Designing a minibinder against the MutS2 Smr domain

The target was the Smr domain of endonuclease MutS2 from Leuconostoc mesenteroides subsp. mesenteroides.

Target sequence: LDLRGVRYEAALTELDRYLDTAVLANISPVEIIHGKGTGALRQGVTEFLRSDRRVKSYHFASANAGGDGATIVELK

Starting binder sequence: SEEGKRIIKAVGDEFIREMKRLRASPSTIRRFYYEFLTAVDADVYEAEKRGIPITAEVMQKIADEAFRDVLAMVKRHLQ

This is the structural model for those sequences.
């Protein structure tokens, strides 16, 4: 899921819908691309994932896979 | 860039002052501050895709436009 160029509330809405779809399709892990920028979208995505019941674990992608511009999410 | 970061901080600080003037709650301020920052990020992203150099002048314009756009959203939300 690529959220670059998406504003905060719209990005969280897309993320919420995407996670529902991924859970129903039994797709895990998934990649959330938020970019670096000011860090606001990265932080907002992280806060969302920290409290989300569908999420087993998450971590920033490796430097070769976009580094801290993307988050890898493992679903329950 | 450092100058770009300084511009974003200055406009962002004024945005927070304006929200306080409007009596927005702390949670509303946090929500719309993220909206402001991601509006800046989105416009920078689009400009870079088009090959537009992100100068101090471009960053100032982007931040000012984001300020106006998101403040209008805040005023609608509070009414």
């Amino acid at each position: 899921l690529d959220l670059r160029g998406v504003r905060y509330e719209a990005a969280l809405t897309e993320l919420d819908r995407y996670l529902d779809t991924a859970v129903l399709a039994n797709i895990s892990p998934v990649e959330i691309i938020h970019g670096k920028g000011t860090g606001a979208l990265r932080q907002g995505v992280t806060e969302f994932l920290r409290s989300d019941r569908r999420v087993k674990s998450y971590h920033f992608a490796s430097a070769n896979a976009g580094g801290d511009g993307a988050t890898i999410v493992e679903l329950k | 860039s450092e100058e770009g970061k300084r511009i974003i901080k200055a406009v962002g600080d004024e945005f927070i002052r304006e929200m306080k003037r409007l009596r927005a709650s702390p949670s509303t301020i946090r929500r719309f501050y993220y909206e402001f920052l991601t509006a800046v990020d989105a416009d920078v992203y689009e400009a870079e895709k088009r090959g537009i150099p992100i100068t101090a002048e471009v960053m100032q314009k982007i931040a000012d436009e984001a300020f106006r756009d998101v403040l209008a959203m805040v005023k609608r939300h509070l009414q």

All structures and outcomes here were computed: a prediction, not an assay, decided each verdict.

The first step made R30H/E35D in the binder's second helix. R30 had formed a salt bridge with target E47, and E35 a hydrogen bond to the backbone of target E9. With R30H/E35D, the modelled complex seemed far more loosely bound, so the starting design remained the incumbent, the best design so far. Both new residues only grazed the target, and binder D69 lost its salt bridge to target R7. Shorter side chains probably lacked the reach, though the two effects could not be separated.

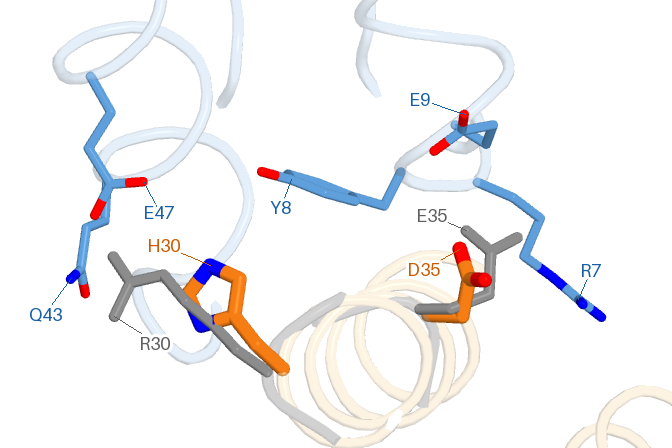
R30H/E35D, with old side chains gray, new ones orange, and target R7, Y8, E9, Q43 and E47 blue. Only one of the repeated predictions is pictured each time, with dashes for its possible hydrogen bonds; the description keeps to bonds found in a majority of the models.

Step two tried Y34W/E35D. Binder Y34 had rested against target Y8 and Q43 and hydrogen bonded to Q43 and E47, while binder E35 held the target's E9 backbone. Bottom line on Y34W/E35D: much poorer predicted binding. The binder could not be placed reliably on the target. Suspicion fell on E35D, common to both steps, but the bulky tryptophan could also have interfered.

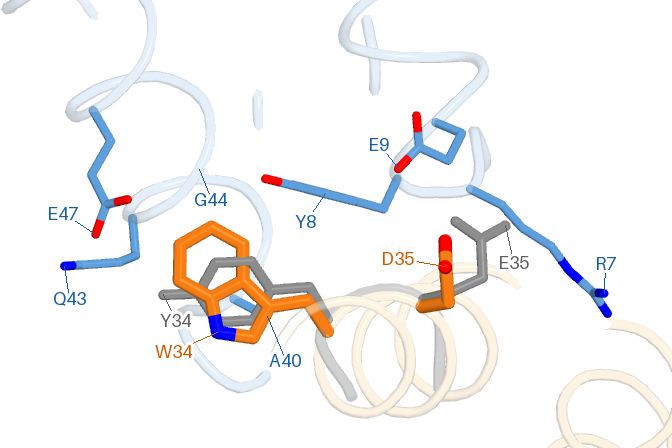
Y34W/E35D beside target Y8, E9, Q43 and E47.

Step three made R30P alone, replacing the arginine that paired with target E47. Once this variant was considered, binding was expected to stay about level with the incumbent, which was kept. Proline made no lasting target contact, and binder E35 now lay near the like charge of target E9. The salt bridge at binder position 30 therefore looked dispensable, which pointed further toward E35D as the earlier problem.

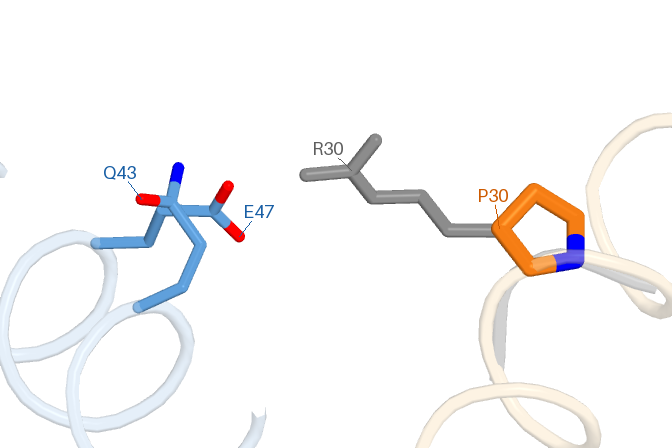
R30P with target Q43 and E47.

Step four was A39W, at a second-helix alanine that sat against target R7. With A39W, the predicted complex seemed more loosely bound. Tryptophan still touched R7, but that arginine traded its salt bridge with binder D69 for one with binder D43. Binder I8 also left target T38, and binder E35 came close to the negative target E9. The large ring probably disturbed the arrangement around the arginine.

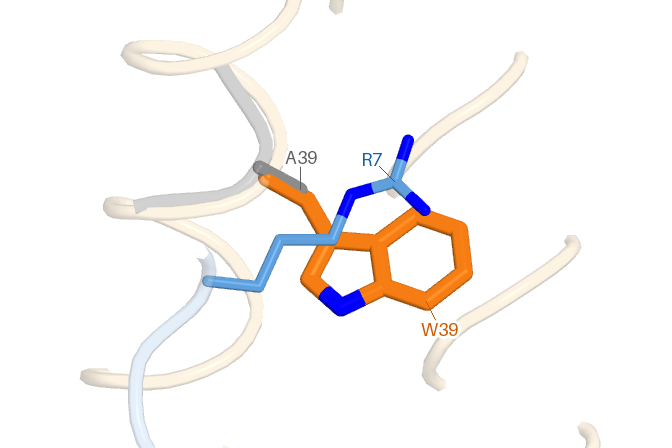
A39W next to target R7.

Step five combined E35N/D41T. Binder E35 had bonded to the target's E9 backbone. Binder D41, farther along the same helix, had nestled against the target loop at G37 and T38, hydrogen bonding to both the backbone and side chain of that threonine. Bottom line on E35N/D41T: far weaker computed binding. No dependable binding geometry emerged. Two carboxylates, both good hydrogen bond acceptors, had gone at once, and either loss might have been responsible.

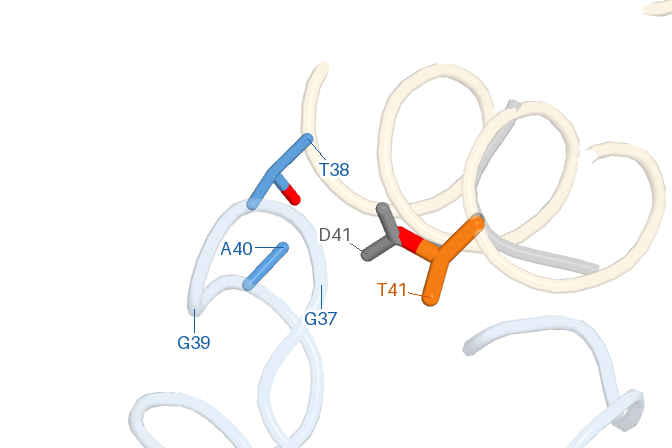
D41T, with the variant laid onto the earlier design's pose, near target G37, T38, G39 and A40.

Step six made H77F in the binder's third helix, where the histidine had no consistent contact with the target. For this variant, binding was expected to remain roughly level with the incumbent, and the change was not kept. Phenylalanine found no stable partner on the target either, so the position presumably lay outside the interface.

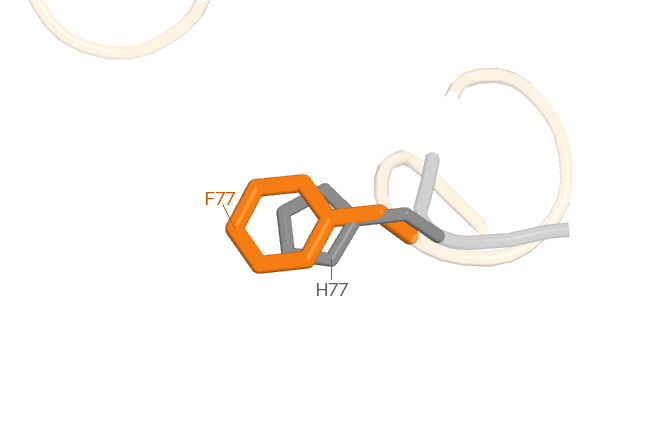
H77F, with no target residue close enough to be drawn.

Step seven tried D41Y alone, replacing the aspartate that met target G37 and T38. With D41Y, the modelled complex seemed much more loosely bound. The binder's placement became uncertain, leaving no new contacts to interpret. A small carboxylate can accept hydrogen bonds from a backbone amide and a hydroxyl close together, and a long aromatic side chain probably could not reproduce that fit.

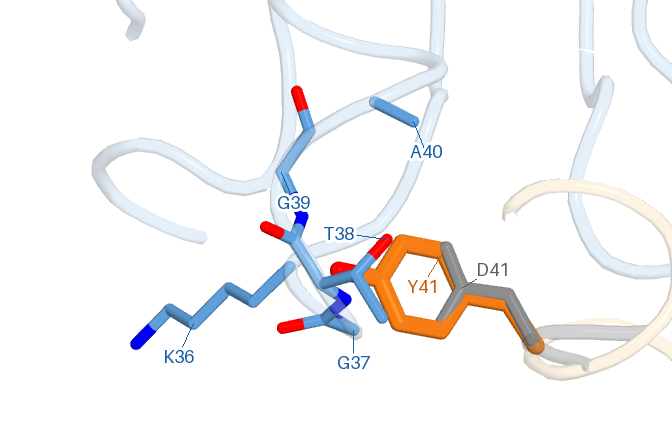
D41Y, laid onto the earlier design's pose, beside target K36 through A40.

Step eight, E35R, reversed the charge of the binder residue bonded to the target's E9 backbone. Bottom line on E35R: sharply poorer predicted binding. Again no trustworthy arrangement of the two chains appeared. An arginine side chain cannot accept a hydrogen bond from a backbone amide, and it may also have been repelled by nearby target R7.

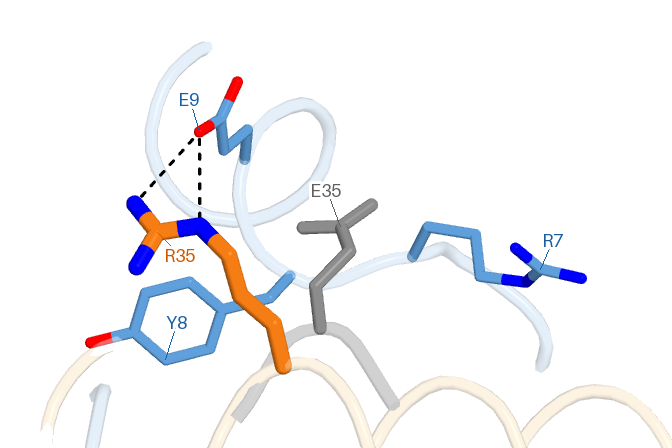
E35R near target R7, Y8 and E9.

Step nine made A39Q, at the alanine lying against target R7. Once the A39Q variant was considered, binding was expected to decrease relative to the incumbent. Glutamine kept that contact, but the bridge from binder D69 to R7 vanished and binder E35 approached target E9, both as with tryptophan. Binder T38 also lost its hydrogen bond to the target's Y8 backbone and its contact with target A40. Since an aromatic and a polar replacement both hurt, size seemed the likely cause.

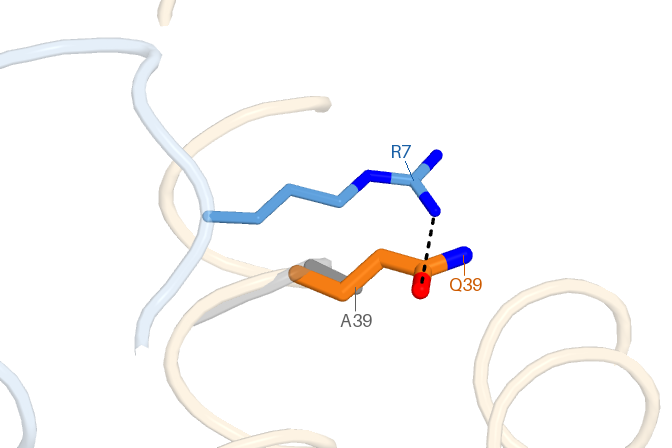
A39Q alongside target R7.

Step ten was T38S, in the binder's second helix. This threonine had touched target R7, Y8, A40 and L41 and hydrogen bonded to the Y8 backbone. With T38S, the predicted complex seemed more tightly bound, and the variant became the incumbent. Serine retained the hydrogen bond and every contact except target A40. The hydroxyl was apparently the useful part, and dropping the methyl group may have eased crowding.

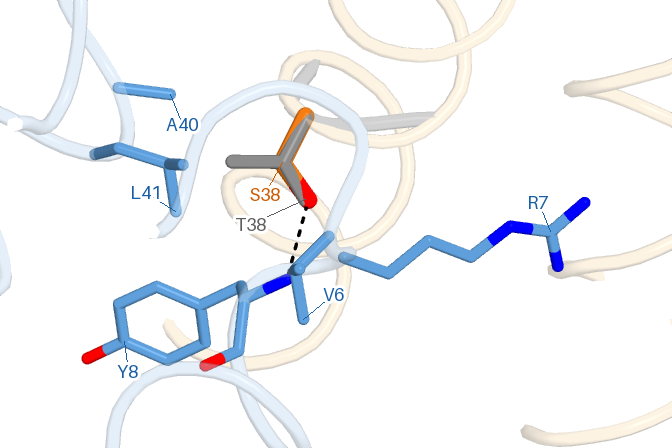
T38S among target V6, R7, Y8, A40 and L41.

Step eleven applied Y34I/S38W to the new incumbent. There, binder Y34 leaned on target Y8 and Q43 and hydrogen bonded to Q43, while binder S38 sat among target R7, Y8 and L41, bonded to the Y8 backbone. Bottom line on Y34I/S38W: far poorer modelled binding. No reliable complex was predicted. Tryptophan probably overfilled a snug site while removing its hydroxyl, although isoleucine's share remained unknown.

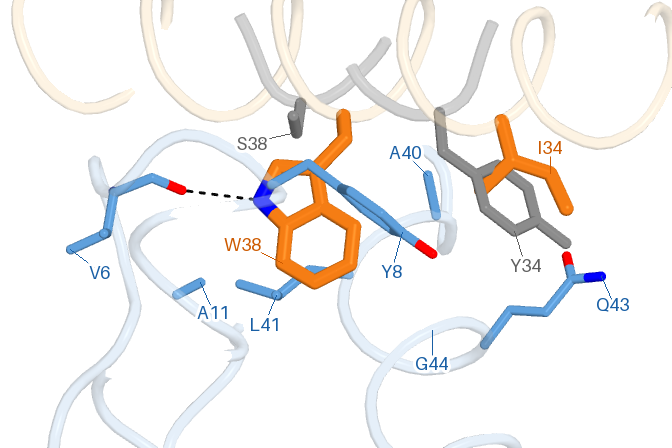
Y34I/S38W with target Y8, A40, L41 and Q43.

Step twelve made D41E/Y45W. Binder D41 had held the target loop at G37 and T38, and Y45, a helical turn later, had lain against target R4 and G5. For this variant, binding was expected to fall steeply relative to the incumbent. Yet both new residues kept the old contacts, and glutamate added hydrogen bonds to the backbone of target G39 and A40. Elsewhere, binder I8 lost target T38 and binder S38 lost target L41. One or both larger side chains may have shifted the binder, at a cost the extra bonds did not repay.

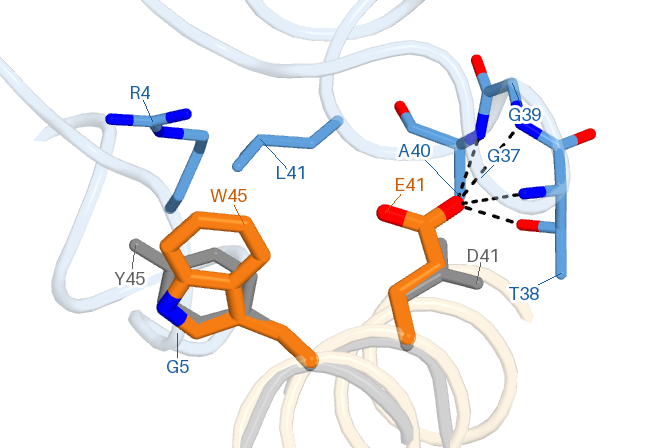
D41E/Y45W with target R4, G5 and G37 through L41.

Step thirteen tried A42H, at a second-helix alanine resting on target G5. With A42H, the computed complex seemed more loosely bound. Histidine kept that contact and hydrogen bonded to the G5 backbone. However, target R7 now paired with binder E35 instead of D69, and binder S38 lost touch with target L41. Glycine lets a helix approach closely, and added bulk opposite it probably upset the neighboring contacts.

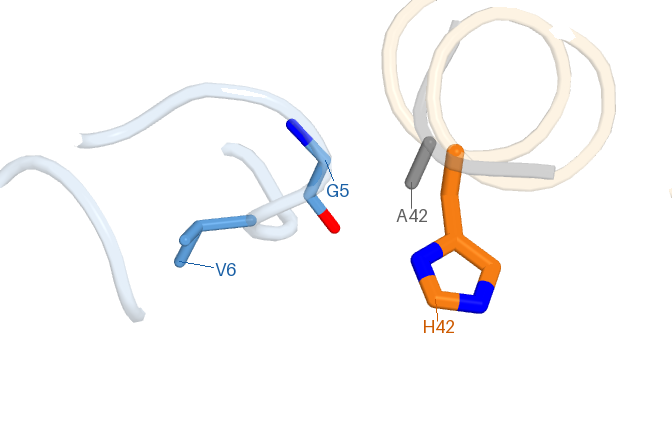
A42H beside target G5 and V6.

Step fourteen was E35Y. In the incumbent, this glutamate lay against target R7 as well as bonding to the target's E9 backbone. Bottom line on E35Y: much weaker predicted binding. Tyrosine touched target Y8 and E9 but lacked the hydrogen bond. Binder R31 lost its packing and salt bridge with target E9, and binder S38 lost target R7. Ring packing apparently could not replace a well-placed carboxylate.

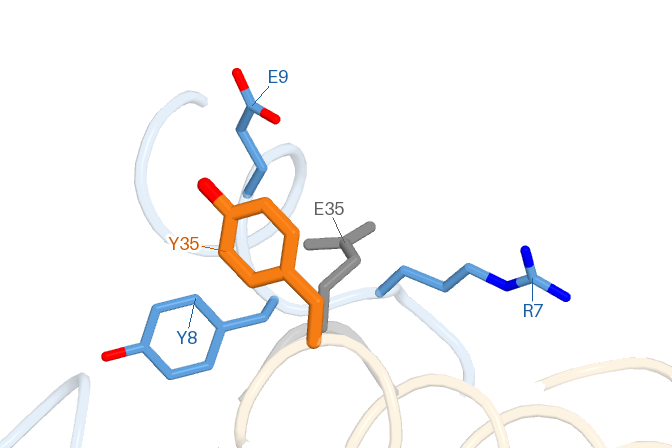
E35Y with target R7, Y8 and E9.

Step fifteen combined Y34L/D69E. Binder Y34 had contacted target Y8 and Q43, and binder D69, in the third helix, had bridged to target R7. Once this variant was considered, binding was expected to stay about level with the incumbent, so neither change was carried forward. Leucine settled against target Y8 and A40, glutamate preserved the bridge, and binder D43 also paired with target R7. Unless the changes offset each other, position 34 seemed to need neither a ring nor a hydrogen bond.

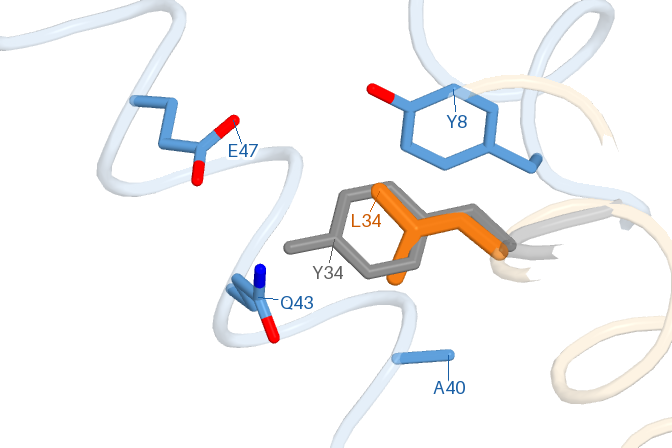
Y34L near target Y8, A40, Q43 and E47.

Step sixteen made R30Y/Y34M. Binder R30 had paired with target E47, while binder Y34 had touched target Y8 and hydrogen bonded to target Q43. With R30Y/Y34M, the modelled complex seemed more tightly bound, and both changes were kept. Y30 hydrogen bonded to target Q43 and E47, and M34 fitted against target Y8, A40 and Q43. Plausibly the new tyrosine served the polar groups while flexible methionine covered the nonpolar patch, but neither change was tested alone.

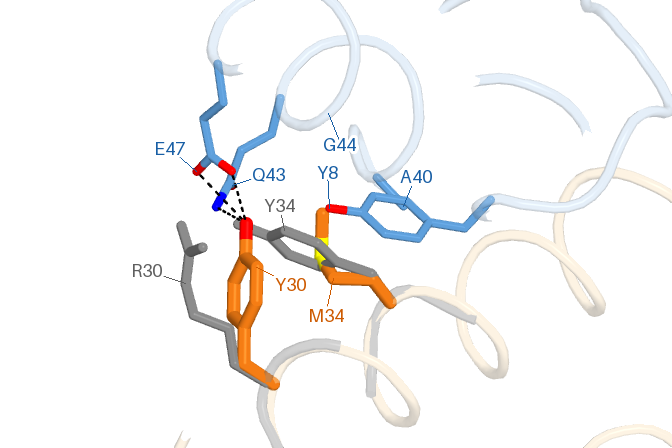
R30Y/Y34M with target Y8, A40, Q43 and E47.

The best design overall carried R30Y/Y34M/T38S. Its predicted binding was far better than that of the start, and its interface was modelled with confidence.

Final binder sequence: SEEGKRIIKAVGDEFIREMKRLRASPSTIYRFYMEFLSAVDADVYEAEKRGIPITAEVMQKIADEAFRDVLAMVKRHLQ

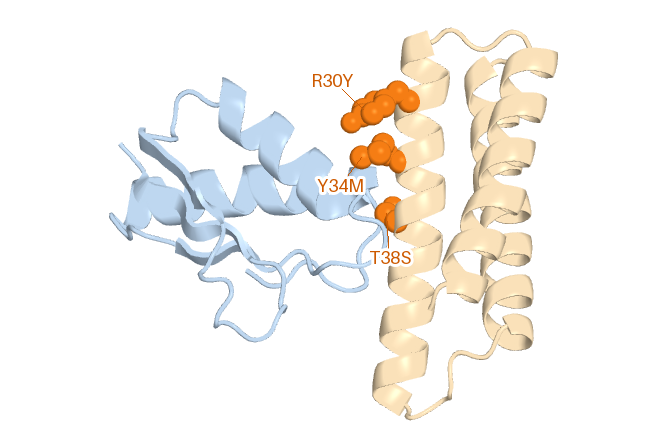
The whole final complex, with the target pale blue, the binder pale orange, and side chains that differ from the start as orange spheres.

Against this target, the predictions favored a binder whose second helix offered precisely sized polar groups to the target's backbone: glutamate at 35 for target E9, serine at 38 for target Y8, and aspartate at 41 for target T38. They also favored alanine at binder positions 39 and 42, facing target R7 and G5. Positions 30 and 34 were more tolerant, and did best as a tyrosine reaching target Q43 and E47 together with a methionine against target Y8 and A40.

Around this core, the favored design kept binder I8 and L37 against target T38, binder Y45 against target R4 and G5, binder R31 paired with target E9, and an acidic residue at binder position 69 paired with target R7. The predictions argued against replacing binder E35 or D41 and against adding bulk at 39, 42 and probably 38, even when a larger residue gained a hydrogen bond of its own.